The target is a response regulator transcription factor from the Terrabacteria group, possibly just one domain of it.

Target sequence: MASGSLLRRDRADPCASGLPGGPRAVAPPDPVFRLGGVSEEDLTGRVLVVEDDEDIADVLRRSLRQEGHEVRSAASGEDGLRQAVEFVPDLVVLDLGLPDIDGVEVCRRLRADGDVPILILTARSDTDDRVEGLDAGADDYLVKPFERDELLARMRALLRRRPPRGTASLTVGDLVLNPGTREVTRGERVVDLTNREFELLEFLMRNERLVISRERLLEEVWGYDPTSMTNTIDVFISNLRRKLEEGGEDRILHTKRGAGYVVRV

The starting binder was a nanobody, numbered sequentially along its chain: QVQLVESGGGLVRPGGSLRLSCAASGSTSSIKAMGWYRQAPGKQRELVARILQKPLTYYADSVKGRFTISRDNAKNAVYLQMNSLKPEDTAVYYCNAIVTDYYPREYWGQGTQVTVSS

Predicted starting complex, target first:
């Protein structure tokens, strides 16, 4: 948990990078990723905190830097969007209550350009914003006030890197998913998925025709302990199903009431 | 893992134009961002422009409206069109790529010299 001390720098470490946050440790000399490749480096990353409340931002910066992350913060949505391109974070922690633009819109714009993990911060009373943030492409949420350990656990899950399990495409009916390229199609139509939607779909497709419970999806896709997780699965399933059917295609992601979800023809 | 090769630098008069090119090879599917930095004599290296996978771009204030970054995903290349060049743009320009799959996360080209001189 604490300092793993396995962080290594690239042999061509660009000390002249000048980028805020300094250089990152580098993996062992062999390009083969045995020994977990760079397991200590998998625990740290570049984190952008978009939060206008300086007290909250300060707590986040200190807590995350203590864990070895390279951290920047932005006090507005516009500054957050600018820094997202300048800093290129591995994870964005996004408060939806921003002073200049709607935090849900910030989330949408970040997602439109890529798949950076987004953890939204929301107040208990903002149920609509929470649902809208997840619909806009956020990967998870955290309700304020939150415990430090809960924040860190969600961040570790979001920062977890997953090598491709194989290069062979998965096919169910007209639905094709390529794990290596992360491309998804229904027939000829390209389906644009968030990172979580892709991982969720891939898992369901690898278990084609098997009904998978919500608890198992939380464990296998989010890496969460089911006893501590919120009910975010239904929103992700709803979004995924909508995207899979936007071209008028037949239902392929089915709900088995009381049991879970299944991908089948 | 990722290798970057720049081209297109040179000597140009003030007001002129140059187009820098950077070709990426290796594990290019993991590239999240490509961009250009520059380092003038006696100054620190600074980010000039960056482009993510889709239209989100960044430009330093000193080059906005004069420089345009673009990418060709089929060729795994990024370009910097530099117009209305000024003597202050004289620097070594470095291509930079940021990846997600492996450390190191940043990769650099060897640099190409741009000199703006009357």

The target's site combined a helical surface around V85, E86 and D113 with loops bearing V88, D90, D115 and R161. Binder CDR2 lay against the helices, CDR3 reached toward D90 and R161, and CDR1 residue K32 formed a salt bridge with D115. All structures and outcomes here were computed, not measured. Each candidate edited the baseline, the best binder so far.

## Candidate 1

Checked L52->I/T57->D computationally; it looked like a downgrade. In CDR2, L52 had packed against target V85 and D113, while T57 grazed V85. The variant could not be placed reliably, leaving the cause unresolved.

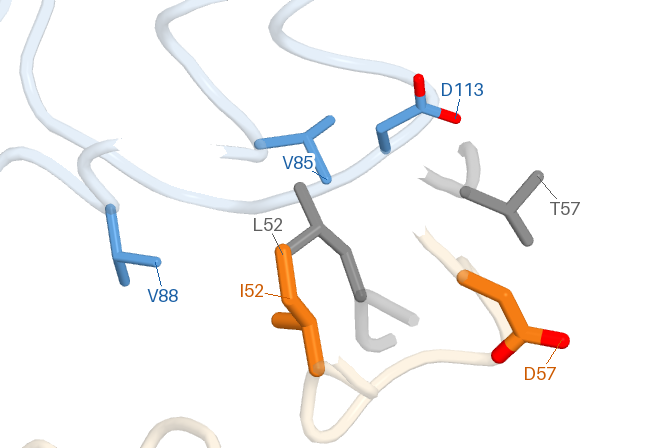
L52->I/T57->D near target V85, V88 and D113, with old side chains gray, new ones orange and target residues blue. Each close-up shows one of several predicted models, with close polar atoms joined by dashes; the discussion ignores those that don't recur across predictions.

## Candidate 2

Predicted binding strength for I51->V/T100->R was higher than the baseline's. V51 in CDR2 newly brushed target V85. In CDR3, position 100 lost its backbone hydrogen bond to target R161 and found no steady partner. As the pose moved, binder R105 left the like-charged R161, and binder E106 lost its salt bridge to target R46. These contacts did not clearly explain the gain. Both edits were kept.

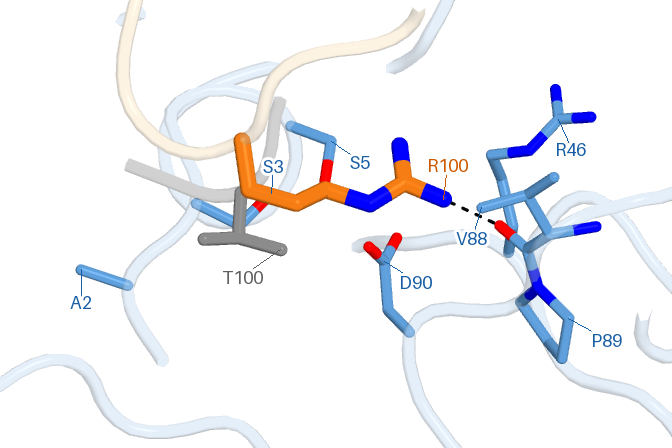
T100->R with target R46, V88, P89 and D90.

## Candidate 3

The sequence containing D101->Y/R105->E was predicted to bind more loosely. Tyrosine removed the salt bridge between CDR3 residue D101 and target R161, a plausible cost, although binder K32 regained its bridge to target D115. Position 105 had no steady contact either way.

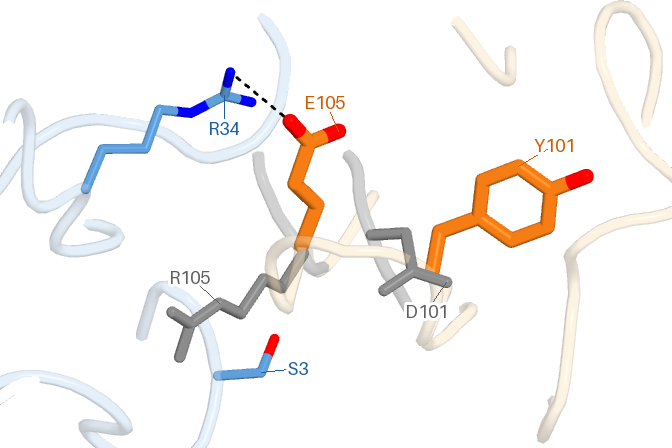
D101->Y/R105->E with target S3 and R34, the old binder overlaid on the new pose.

## Candidate 4

The L52->Q/Y103->F variant was computed to bind far worse, and gave no trustworthy pose. Y103 in CDR3 had lacked a steady partner, so suspicion fell on disturbing L52 beside target V85 and D113, though neither edit was isolated.

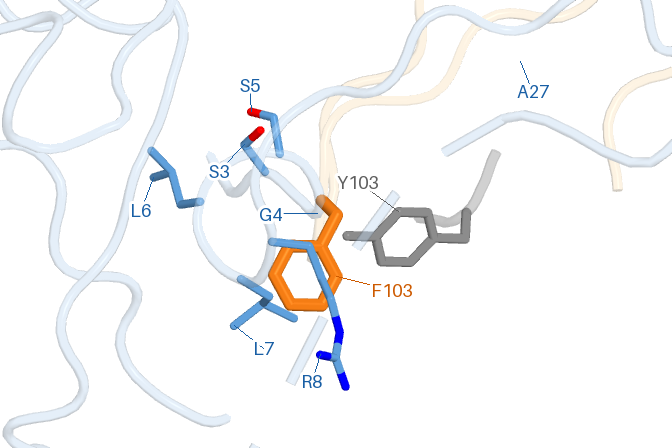
Y103->F near target residues S3 to R8, the variant overlaid on the earlier pose.

## Candidate 5

P55->I: a far better predicted binder. Proline in CDR2 had only skimmed target D113, whereas I55 hydrogen-bonded to it through the backbone. Proline has no amide hydrogen to donate, so freeing that group probably helped. Binder K32 bridged to target D115 again, while binder L56 slipped off V85. The edit joined the baseline.

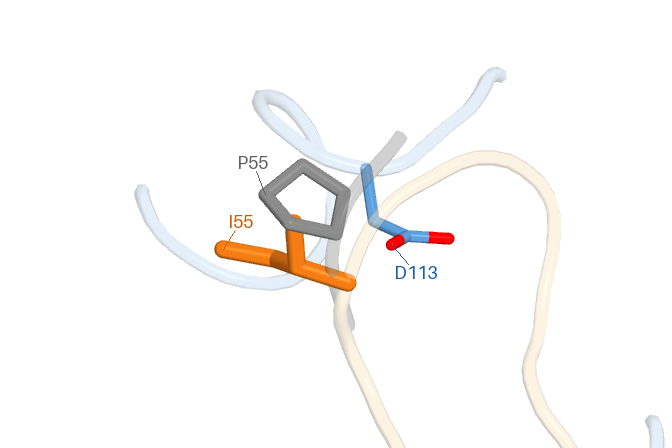
P55->I beside target D113.

## Candidate 6

Checked K32->Y/T57->K in silico; it looked like a wash. Position 32 traded its salt bridge with target D115 for packing on V88 and G114, perhaps an even exchange, amid other small rearrangements. K57 grazed target V85 as threonine had. The baseline stood.

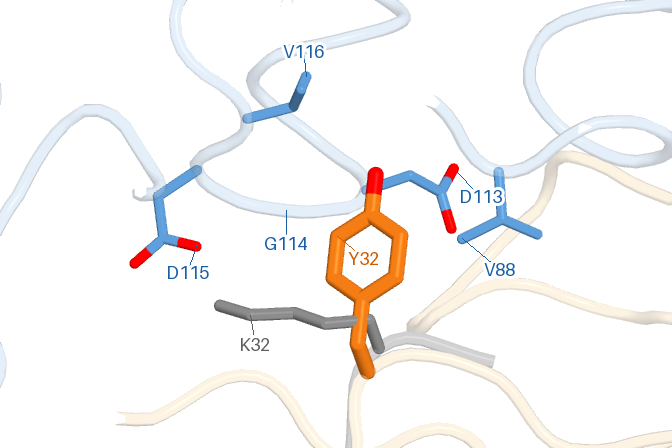
K32->Y with target V88, G114 and D115.

## Candidate 7

Modelled binding strength for L52->G/P104->R exceeded the baseline's. P104 in CDR3 had only brushed target R8 and R9. Arginine packed on target R46 and V88, hydrogen-bonded to the V88 backbone and formed a salt bridge with D90, despite the nearby positive charge of R46.

G52 gave up packing on target V85, but binder residues 53 to 55 settled more closely against target D113 and G114. Glycine may have offered room or flexibility that isoleucine and glutamine could not. Credit could not be divided, and both edits were carried forward.

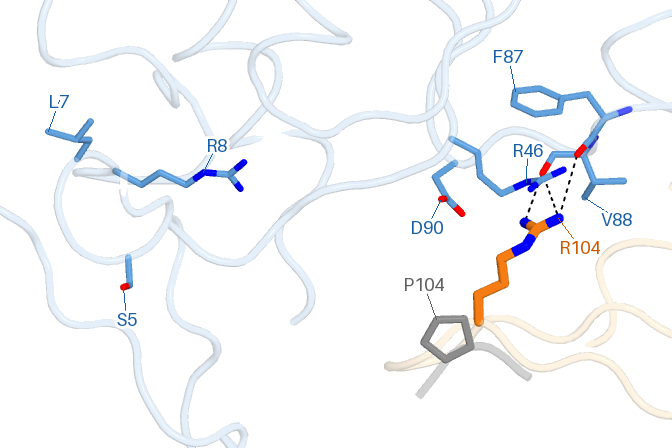
P104->R with target R46, V88 and D90.

## Candidate 8

The sequence containing L56->F was expected to bind more loosely. This CDR2 leucine had packed on target V85, L110 and D113; phenylalanine kept those and added L81 and R109. However, binder Y58 lost target R82, and binder R104 left target R46. The larger ring may have nudged its neighbours out of place.

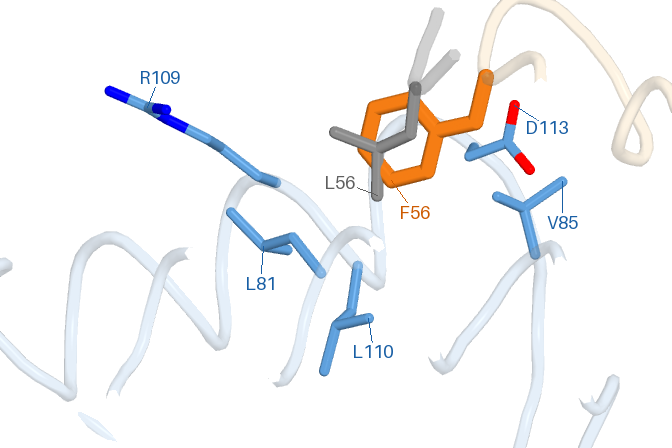
L56->F with target L81, V85, R109, L110 and D113.

## Candidate 9

The Q53->I variant's predicted binding was judged worse. In CDR2, glutamine had packed on target G114 and hydrogen-bonded to the D115 backbone, which isoleucine's nonpolar side chain cannot do. I53 held only D113. Binder K54 and I55 also lost some hold on D113, and L56 left target L110, suggesting that glutamine steadied the loop.

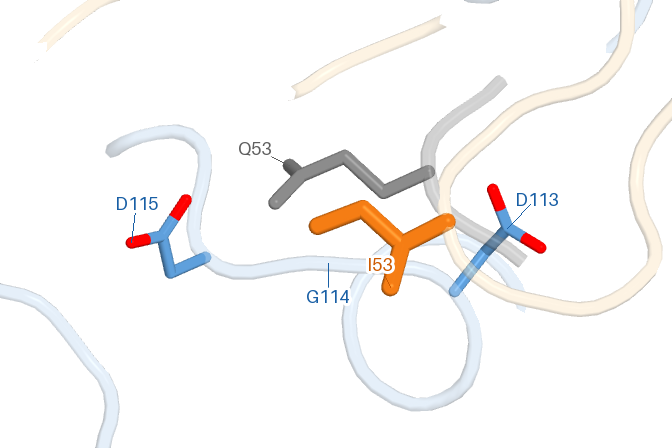
Q53->I with target D113, G114 and D115.

## Candidate 10

T57->I/Y58->E: a far worse predicted binder. Position 57 still just grazed target V85. Y58 in CDR2 had covered target R82, V85 and E86; glutamate lost R82 and put negative charge beside E86, the likelier problem. Binder contacts from framework L47 to E86, L56 to L110 and R104 to the V88 backbone also disappeared.

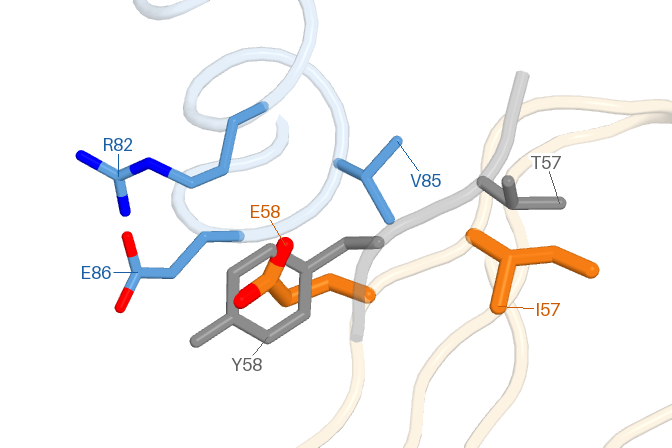
T57->I/Y58->E with target R82, V85 and E86.

## Candidate 11

Checked R100->Q computationally; it looked like a draw. R100 had by now formed a salt bridge with target D90, whereas glutamine only brushed D90 and R161. That bridge seemed dispensable, perhaps because binder R104 also engaged D90. Arginine stayed.

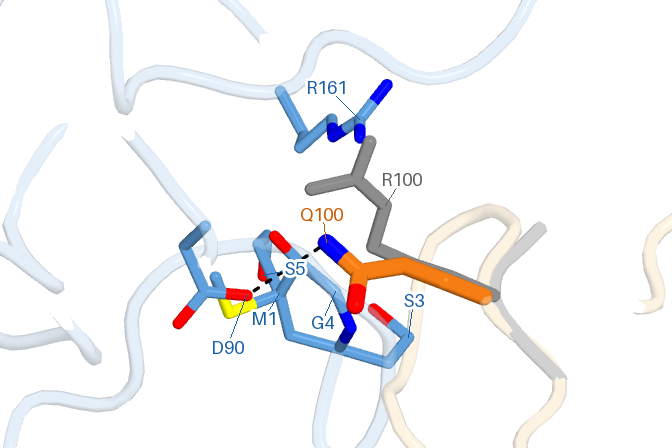
R100->Q with target D90 and R161, the old binder overlaid on the new pose.

## Candidate 12

Predicted binding strength for Y102->Q/Y103->L was level with the baseline's. Y102 in CDR3 had lain across target R161 to P164, while glutamine merely brushed P163. Position 103 remained without a steady partner. The lost packing apparently mattered little, and neither edit was kept.

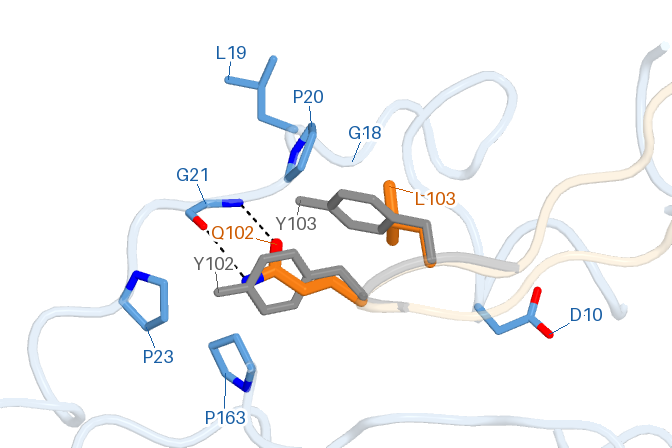
Y102->Q/Y103->L with target P20, P23 and P163, the old binder overlaid on the new pose.

## Candidate 13

The sequence containing R100->K was modelled to bind about as tightly. Lysine kept the salt bridge to target D90 but not the packing, and binder K64 drew near the like-charged target R82. As with glutamine, the position seemed tolerant. The baseline was retained.

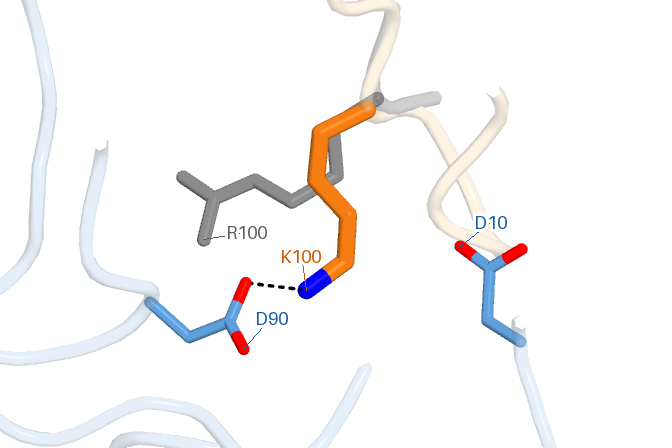
R100->K with target D10 and D90, the old binder overlaid on the new pose.

## Candidate 14

The Y102->I variant's computed binding was judged equivalent. Isoleucine packed only on target R161, giving up R162 to P164, which again suggested that the ring was not essential. Tyrosine stayed.

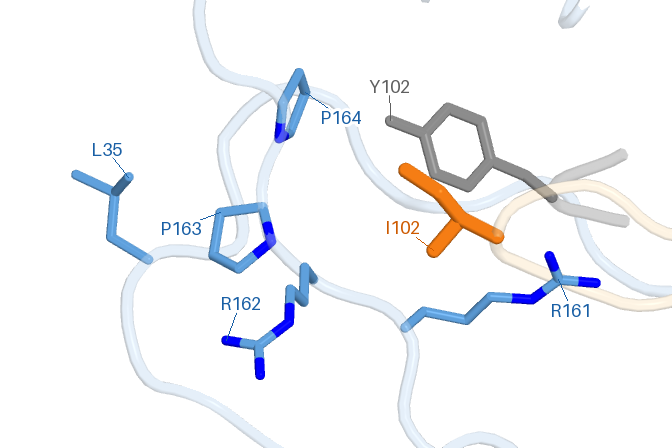
Y102->I with target R161, R162, P163 and P164.

## Candidate 15

K54->R/T57->K: no appreciable change in predicted binding. R54 in CDR2 reproduced lysine's packing and hydrogen bonds with target D113. Those bonds came from the binder's backbone, which probably explained the tolerance. K57 again grazed target V85. Neither edit was adopted.

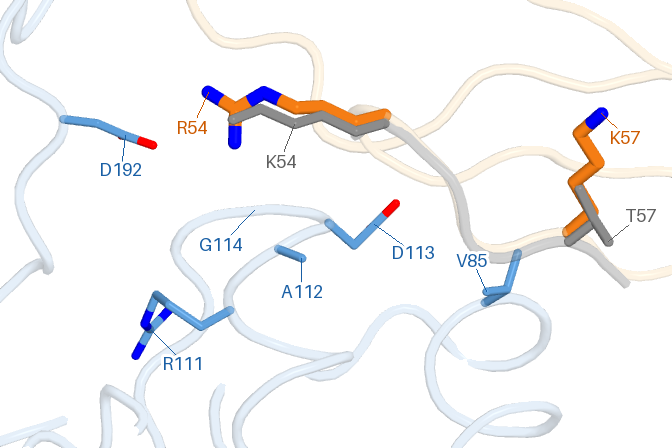
K54->R/T57->K with target V85, A112, D113 and G114.

## Candidate 16

Checked Q53->T/L56->M in silico; it looked like a downgrade. The shorter T53 hydrogen-bonded to target D113 but lost G114 and D115, and M56 exchanged target L110 for L81. Binder K54 traded its bond to the D113 backbone for one to A112, and I55 stopped packing on D113. The loosening resembled that seen with isoleucine at 53, though either edit could have contributed.

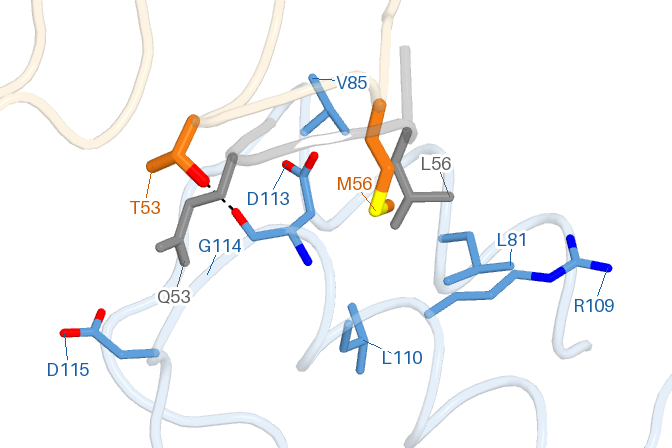
Q53->T/L56->M with target L81, V85, L110, D113, G114 and D115.

## The final design

Candidate 7 was the best overall, carrying I51->V/L52->G/P55->I/T100->R/P104->R. It was predicted to bind far better than the start, with a confidently modelled interface.

Final sequence: QVQLVESGGGLVRPGGSLRLSCAASGSTSSIKAMGWYRQAPGKQRELVARVGQKILTYYADSVKGRFTISRDNAKNAVYLQMNSLKPEDTAVYYCNAIVRDYYRREYWGQGTQVTVSS

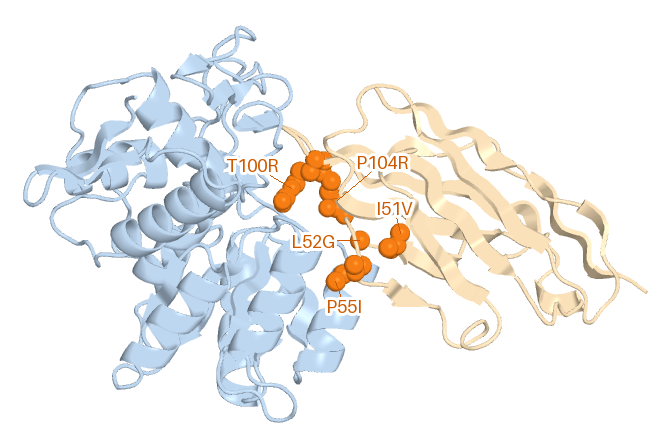
The whole final complex, with the target pale blue, the binder pale orange and side chains that differ from the start as orange spheres.

## What this target wants

The predictions favored a CDR2 whose backbone, from 53 to 56, hydrogen-bonds to target D113. That went with isoleucine in place of proline at binder position 55, a long polar glutamine at 53 reaching target D115, and leucine at 56 against V85 and L110. Binder Y58 supplied an aromatic face over target R82, V85 and E86, while binder A33, R50 and I98, never edited, packed on V88. Glycine at 52 and arginine at 104, the latter engaging target V88 and D90, were favored as a pair.

Binder positions 32, 54, 57, 100, 102 and 103 accepted at least some substitutions with little predicted effect. The predictions argued against phenylalanine at 56 and isoleucine at 53. From paired edits, they also cautioned against an acid at 58, isoleucine or glutamine at 52, threonine at 53 with methionine at 56, and losing D101 while making 105 acidic.